# Interface mutations in a minibinder designed against an Actinomadura MmcQ/YjbR protein

The target was an MmcQ/YjbR family DNA-binding protein from *Actinomadura*.

Target sequence: MTTDAQHHPTQTMTTPQGGQVEIDVLLVPVITELWRLGYATLRSCQNGGESTLAGTTGAPKADIQRLAAYNQGKAWVTIREEDGPRLLAAVDALNPDFEWRSHQARTPGWVSITIPTDRLDDAAVLLRQLR

Starting binder sequence: MKKTLEDVLKVVEDSGVFTLVKESEYFLPPAIYESYLYKTKDGRELAVFKEDETILAFFEDQFSIGTAEEVIEFIKKVAKQ

A model of the two together, with the target as the first chain:
Amino acid sequence: MTTDAQHHPTQTMTTPQGGQVEIDVLLVPVITELWRLGYATLRSCQNGGESTLAGTTGAPKADIQRLAAYNQGKAWVTIREEDGPRLLAAVDALNPDFEWRSHQARTPGWVSITIPTDRLDDAAVLLRQLR
Amino acid sequence: MKKTLEDVLKVVEDSGVFTLVKESEYFLPPAIYESYLYKTKDGRELAVFKEDETILAFFEDQFSIGTAEEVIEFIKKVAKQ
């Protein structure tokens, strides 16, 4: 277990359904708005490069290093697959130049949405305009 | 009309420079990757990945990330090195 690889603080948040989760502090504004809008979330990280380095079994070490560099500075959050198109369409309608990307997640029925880490506050502002 | 991963791999193989060594699929947060590792005769590695609709290729300290068409041009470039 590589728990000593964590480089950023977390905040404990209570979900709308009463569960408790640790959320990276830079993601808190985005997660708050997603929950307000009724999106369930599963996992998240404010820096995908750290996630890639930390989360590995079975992949070659050189591949891990290549992909960690690629994922550096990309925050991600998993939401339900059926919610993905609705969220992306709503955000695009407000700001078509804000590039949110979606990816297959490990768990069937979920997708990962990536957002540049340095754009997380802007993403929260966009989400606040919905509903 | 739109190029795919299959087209990229065909260009790699048709170059005559790279031999497939390993094909894998794995999860590395935040995504699932299909991974194709090739080597030249002198042992230099070309790594090709598919992340959903994005294709990534790495050769030594060079890389290309984007569409199949963009990566195909990269493959042609590095095959001459």

All structures and binding outcomes were computed predictions, and none was measured experimentally.

## 1. Leu28→Tyr and Ala31→Glu

In the starting binder, Leu28 lay against target Thr52, Ala59 and Ile64, and Ala31 against target His103. The variant was predicted to be a much worse binder. It could not be placed reliably on the target, leaving the role of the added bulk and charge unresolved.

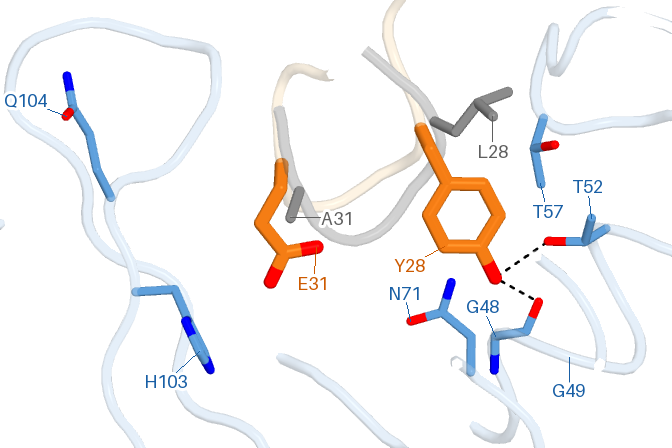
Leu28→Tyr and Ala31→Glu near target Thr52 and His103, with old side chains gray, new ones orange and target residues blue. In every panel, a dashed line is a polar contact in that particular model; some don't hold up in repeat predictions, and the text doesn't count them.

## 2. Ala31→Glu, Ala47→Leu, Phe49→Lys and Phe58→Leu

Ala31 met target His103, while the other three, on the binder's third and fourth strands, touched the target's helical Arg66. Phe49 also covered target Asp63 and Leu67. Under these mutations, the predicted interface became much weaker. No dependable pose emerged; lysine may have been too polar a partner for Leu67.

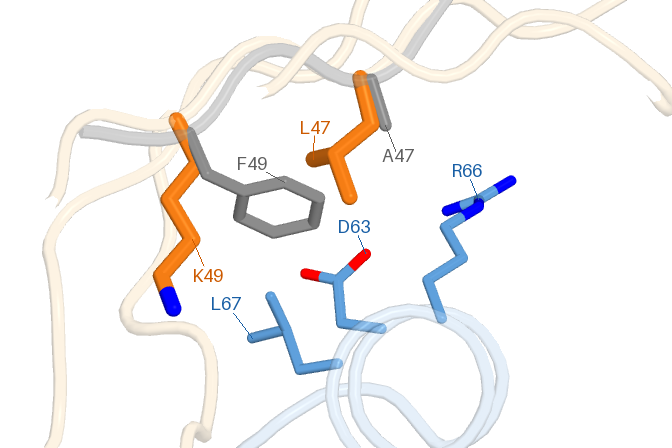
Phe49→Lys and Ala47→Leu, overlaid on the earlier pose, beside target Asp63, Arg66 and Leu67.

## 3. Pro29→Asn, Ile32→Ser, Glu45→Gln and Phe49→Tyr

Pro29, in a binder loop, rested on target Ser51 and Trp76, and Ile32 on target Ala105. Glu45 formed a salt bridge with target Arg66, beside Phe49. The variant was expected to bind far more loosely. Its placement was uncertain, although losing two nonpolar contacts was a plausible cause.

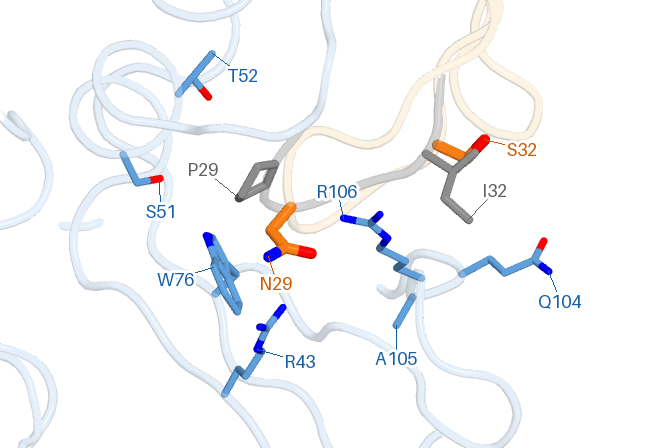
Pro29→Asn and Ile32→Ser near target Ser51, Trp76 and Ala105.

## 4. Pro29→Ile and Phe49→Asn

Pro29 touched target Ser51 and Trp76, and Phe49 spanned target Asp63, Arg66 and Leu67. The pair was predicted to strongly disfavor complex formation. Ile29 preserved the proline's contacts, but Asn49 made only a hydrogen bond to Asp63, and binder Glu45 and Ala47 lost Arg66. Uncovering this helix probably cost more than the new bond returned.

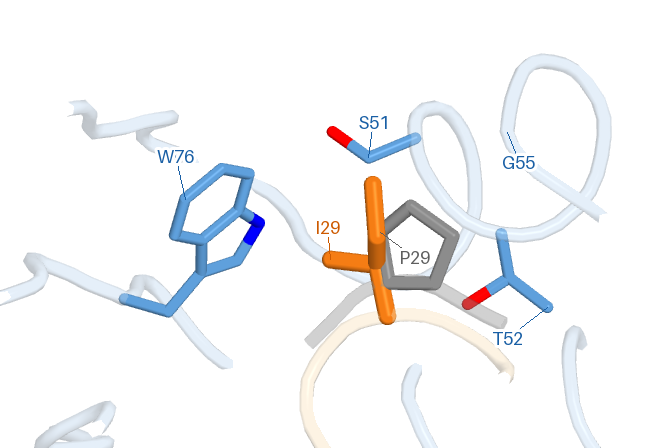
Pro29→Ile beside target Ser51, Thr52, Gly55 and Trp76.

## 5. Phe27→Tyr, Ala47→Val, Phe49→Leu and Glu51→Leu

Phe27 contacted target Arg106, Ala47 and Phe49 faced the target's Arg66 helix, and Glu51 touched target His103 and hydrogen-bonded to target Tyr70. Together the mutations were predicted to be roughly neutral, and they were not kept.

Tyr27 added a backbone hydrogen bond with target Thr57, Val47 only grazed the helix, and the two leucines retained packing on Leu67, Tyr70 and His103. Binder Glu45 lost its salt bridge, which suggested that this bond was dispensable.

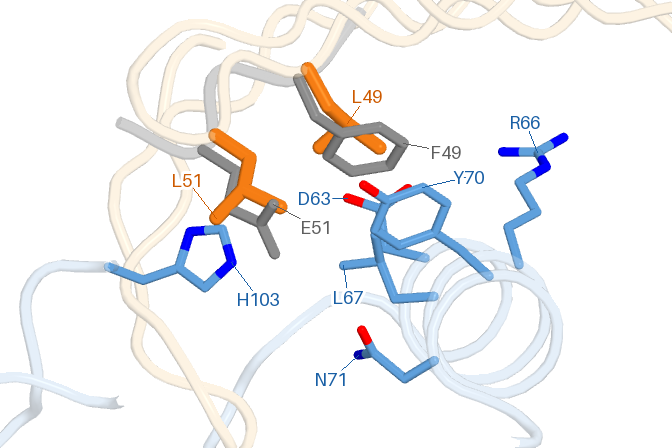
Glu51→Leu and Phe49→Leu near target Leu67, Tyr70 and His103.

## 6. Phe27→Val, Leu28→Phe, Ala47→Pro and Phe58→Leu

Phe27 met target Arg106, Leu28 target Thr52, Ala59 and Ile64, and the other two target Arg66. The modelled interface became much weaker, with no trustworthy pose. Proline lacks a backbone amide hydrogen and may have disrupted the binder's third strand.

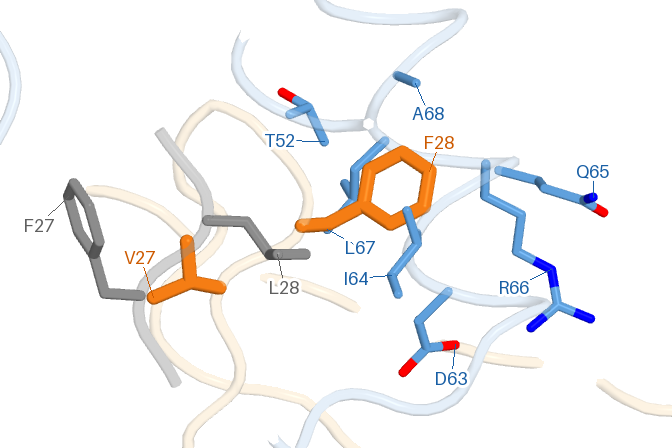
Leu28→Phe and Phe27→Val, overlaid on the earlier pose, near target Thr52, Ile64 and Leu67.

## 7. Glu45→Trp and Phe49→Glu

Glu45 paired with target Arg66, and Phe49 covered target Asp63, Arg66 and Leu67. Predicted binding was far looser, and the complex could not be modelled reliably. A carboxylate at position 49 could have repelled Asp63 while leaving Leu67 without a nonpolar partner.

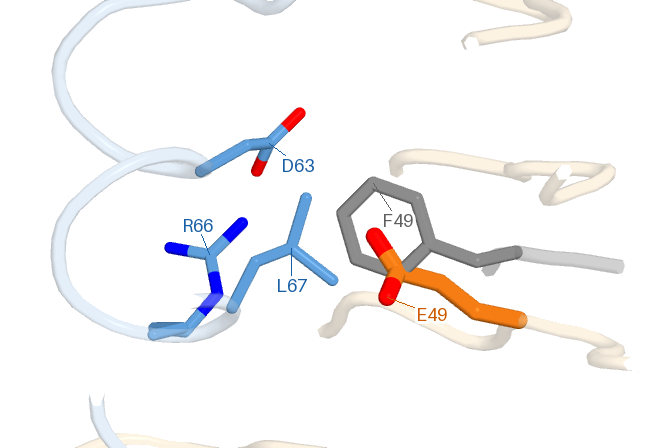
Phe49→Glu beside target Asp63, Arg66 and Leu67.

## 8. Ile32→Tyr and Tyr33→His

On the binder's second strand, Ile32 touched target Ala105, while Tyr33 lay on target Leu67 and hydrogen-bonded to target Asn71. The mutations were predicted to disfavor complex formation. Tyr32 met target Gln104 and Arg106 instead, and His33 kept Leu67 but lost the Asn71 bond, perhaps because it was shorter. Binder Pro30 also lost its backbone hydrogen bond with target Ser112.

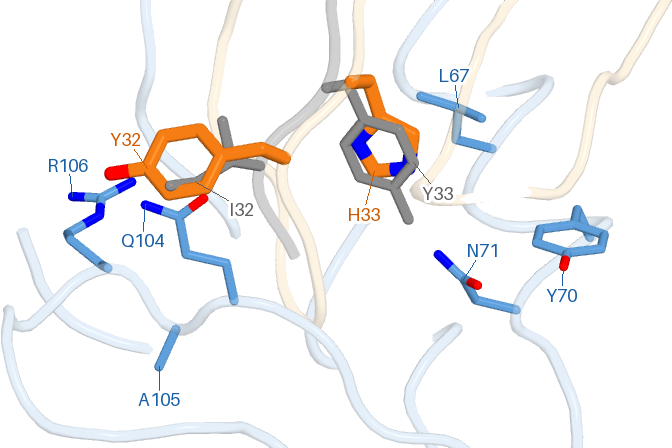
Ile32→Tyr and Tyr33→His near target Leu67, Asn71, Gln104 and Arg106.

## 9. Phe27→Trp and Pro30→Phe

Phe27 rested on the target's loop residue Arg106, and Pro30 on target Asn71, Trp76 and Thr114. The variant was predicted to be a better binder and became the current lead.

Trp27 added a backbone hydrogen bond with Arg106, and binder Pro29 gained contacts there too. Phe30 reached target Ser51 while keeping Asn71, Trp76 and the Ser112 bond. The larger rings probably filled this region better, although their contributions could not be separated.

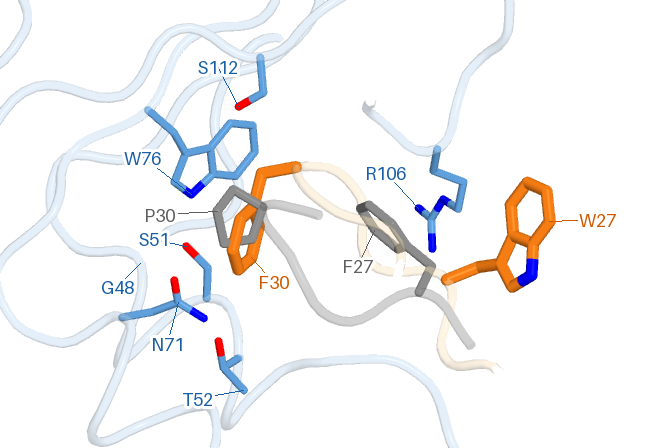
Pro30→Phe and Phe27→Trp among target Ser51, Asn71, Trp76, Arg106 and Ser112.

## 10. Trp27→Tyr and Glu51→Ala

In the current lead, Trp27 engaged target Arg106, and Glu51 hydrogen-bonded to target Tyr70 and formed a salt bridge with target Arg101. The predicted interface became weaker. Tyr27 held Arg106, but binder Pro29 lost it, and Ala51 made no stable contact. Since leucine had been tolerated at position 51, lost reach may have mattered more than lost charge.

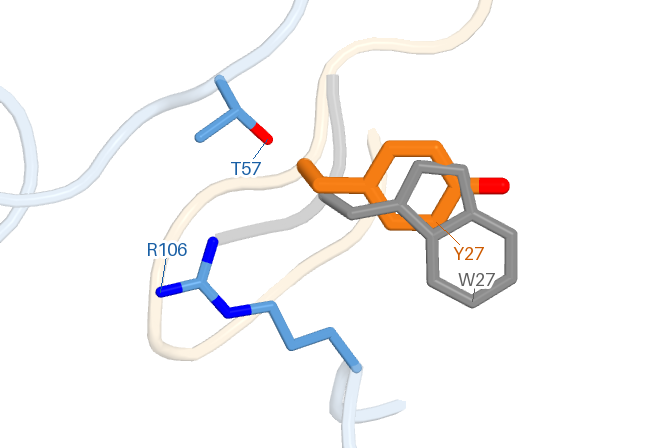
Trp27→Tyr beside target Thr57 and Arg106.

## 11. Ile32→Tyr, Phe49→Tyr, Asp52→Glu and Ile55→Val

Ile32 lay along target Gln104, Ala105 and Arg106, Phe49 covered target Asp63, Arg66 and Leu67, and Asp52 touched target His103. Ile55 had no lasting contact. The variant was expected to bind much more tightly and became the current lead, carrying all four mutations forward.

Tyr49 kept the ring's packing and added hydrogen bonds to Asp63 and Arg66, while the longer Glu52 bonded to the Gln104 backbone. Tyr32 touched only Gln104, and Val55 made no steady contact. The added bonds plausibly explained the gain, but both tyrosines had appeared in poorer variants, so neither guaranteed improvement.

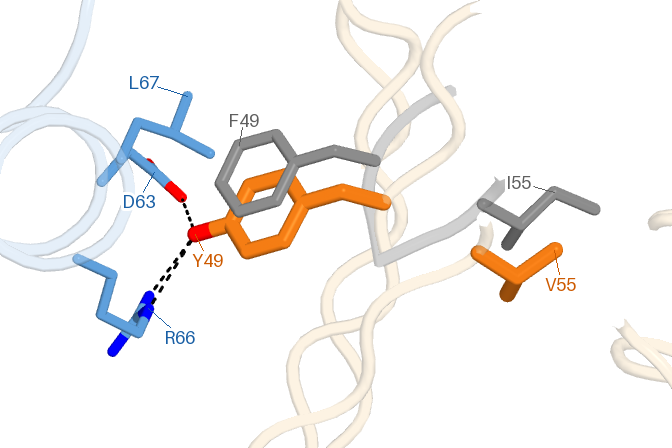
Phe49→Tyr and Ile55→Val, with target Asp63, Arg66 and Leu67.

## 12. Tyr49→Arg and Glu52→Asp

Tyr49 bonded to target Asp63 and Arg66, and Glu52 to the backbone of target Gln104. The pair was predicted to strongly disfavor complex formation and gave no credible pose. Aspartate had served at position 52 before, which cast suspicion on Arg49, a positive charge beside Arg66.

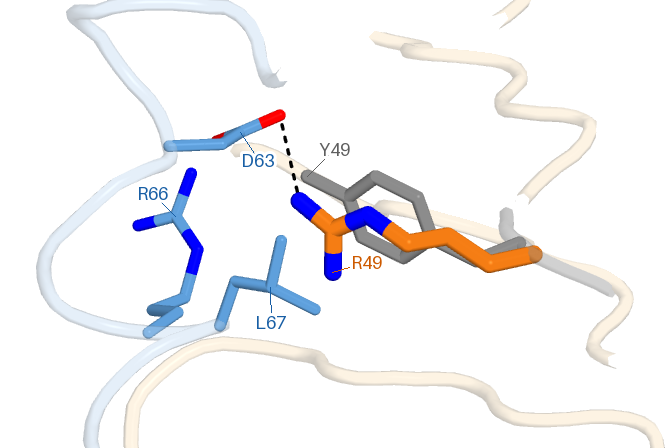
Tyr49→Arg beside target Asp63, Arg66 and Leu67.

## 13. Leu28→Glu and Ala47→Leu

Leu28 touched target Thr52 and Leu67, and Ala47 target Arg66. The variant was predicted to be a much worse binder, and its position remained undetermined. Burying a charge at position 28, crowding at position 47, or both could have been responsible.

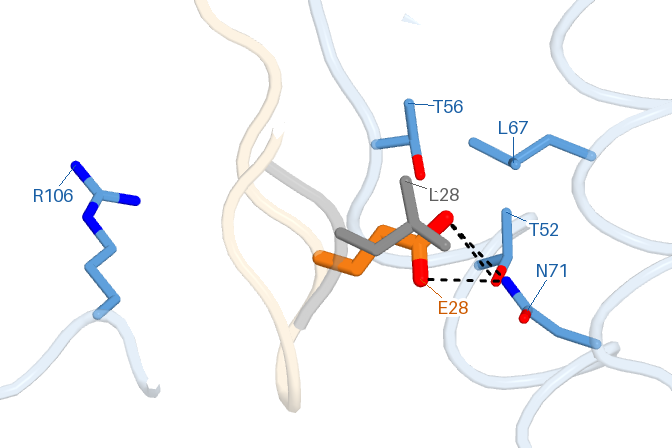
Leu28→Glu near target Thr52 and Leu67.

## 14. Lys22→Asn, Trp27→Tyr, Phe30→Pro and Tyr49→Ile

Lys22 grazed target Pro60, Trp27 lined target Gln104 to Arg106, Phe30 touched target Gly48, Ser51, Asn71, Trp76 and Thr114, and Tyr49 bridged target Asp63 and Arg66. The computed interface became much weaker.

Asn22 changed little, but Tyr27 lost Gln104 and the Arg106 bond, Pro30 packed only against Trp76 and Thr114, and Ile49 kept only Leu67. Shrinking three aromatic residues together probably removed too much contact.

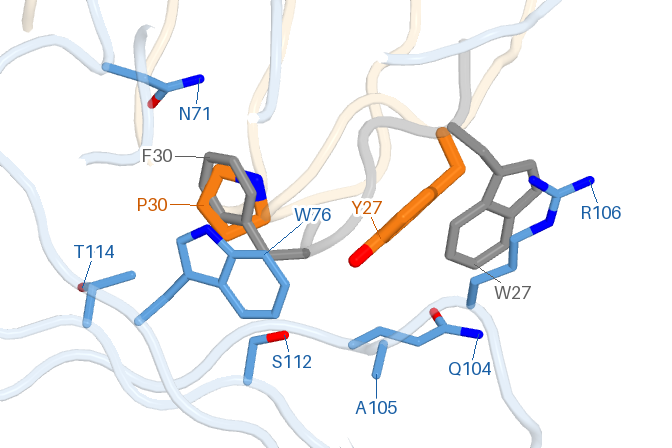
Phe30→Pro and Trp27→Tyr near target Trp76, Arg106 and Thr114.

## 15. Lys22→Phe and Ile65→Trp

Lys22 brushed target Pro60, and Ile65, on the binder's fifth strand, met target Tyr70. Predicted binding was looser. Both new rings contacted the same partners, but binder Phe30 lost target Thr114 and binder Glu51 lost a hydrogen bond to target His103. The added bulk may have shifted the binder.

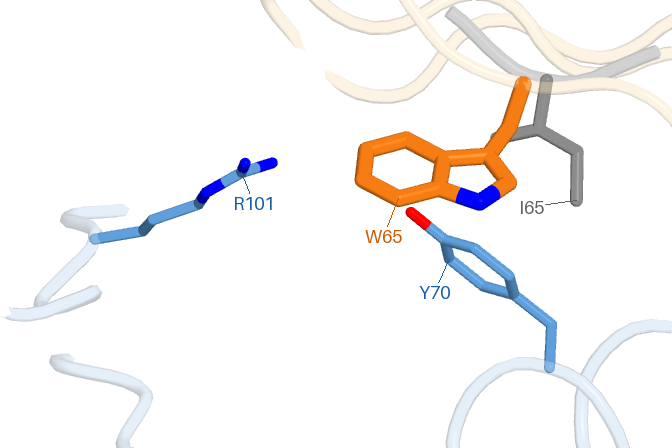
Ile65→Trp beside target Tyr70 and Arg101.

## 16. Tyr26→Trp, Ala31→Met, Glu52→Arg and Leu56→Met

Tyr26 lay on target Ala59 and Pro60 and hydrogen-bonded to target Asp63. Ala31 and Glu52 faced target His103 and Gln104, and Leu56 met target Tyr70. The mutations were predicted to strongly disfavor complex formation.

Trp26 lost the Asp63 bond, Arg52 bonded to the backbone of target Ser102 instead of Gln104, and the methionines touched His103 and Tyr70. Binder Pro29 lost target Trp76. These modest changes did not fully explain the size of the decline.

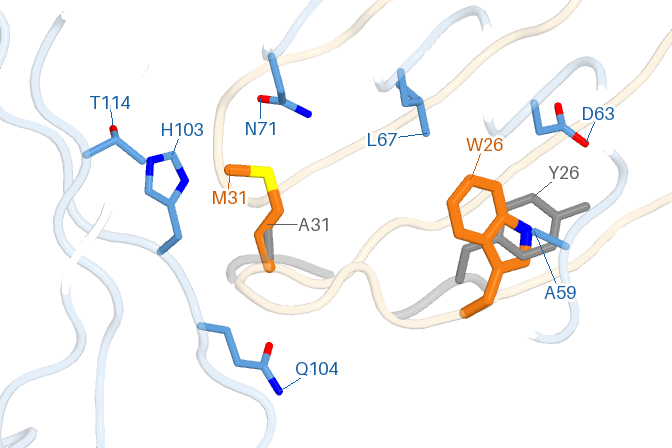
Tyr26→Trp and Ala31→Met near target Ala59, Asp63, Leu67 and His103.

## 17. Lys22→Leu, Tyr33→Ala, Glu51→Asp and Ile65→Leu

Lys22 skimmed target Pro60, Tyr33 engaged target Leu67 and Asn71, Glu51 bonded to target His103, and Ile65 touched target Tyr70. The variant was predicted to be a much worse binder and had no reliable pose. Shortening positions 33 and 51 may have put their partners out of reach.

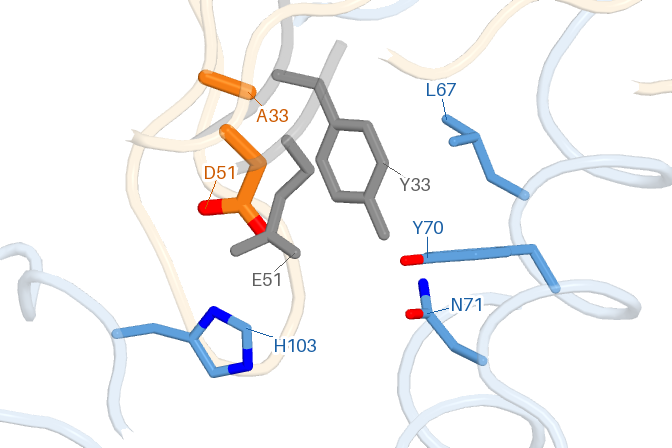
Glu51→Asp and Tyr33→Ala near target Leu67, Tyr70, Asn71 and His103.

## The final design and the target's preferences

Variant 11 was the best overall, with a confidently modelled interface and far better predicted binding than the start. It carried Phe27→Trp, Pro30→Phe, Ile32→Tyr, Phe49→Tyr, Asp52→Glu and Ile55→Val.

Final binder sequence: MKKTLEDVLKVVEDSGVFTLVKESEYWLPFAYYESYLYKTKDGRELAVYKEEETVLAFFEDQFSIGTAEEVIEFIKKVAKQ

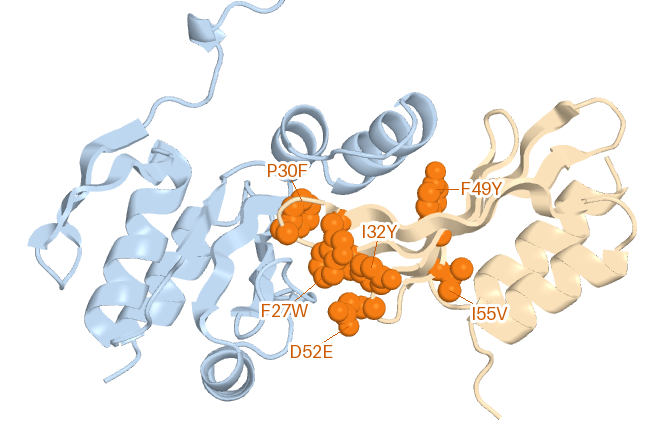
The final complex, with the target pale blue, the binder pale orange and side chains that differ from the start as orange spheres.

Although no mutation was tested alone, the predictions favored large aromatic residues in and beside the binder loop: Trp27 along target Gln104 to Arg106, and Phe30 against target Ser51, Asn71 and Trp76. Between them, Leu28 and Pro29 supplied nonpolar packing.

Along the target's helix, they favored side chains that both packed and hydrogen-bonded, with binder Tyr26 at Asp63, Tyr49 at Asp63 and Arg66, and Tyr33 at Asn71. Binder Ala47 and Phe58 backed target Arg66, Leu56 and Ile65 met target Tyr70, and Glu51 and Glu52 had the length to engage target His103 and Gln104.

The predictions argued against charged or small polar residues at binder position 49, shorter side chains at 33 and 51, replacement of Leu28, and added bulk at 31 or 65.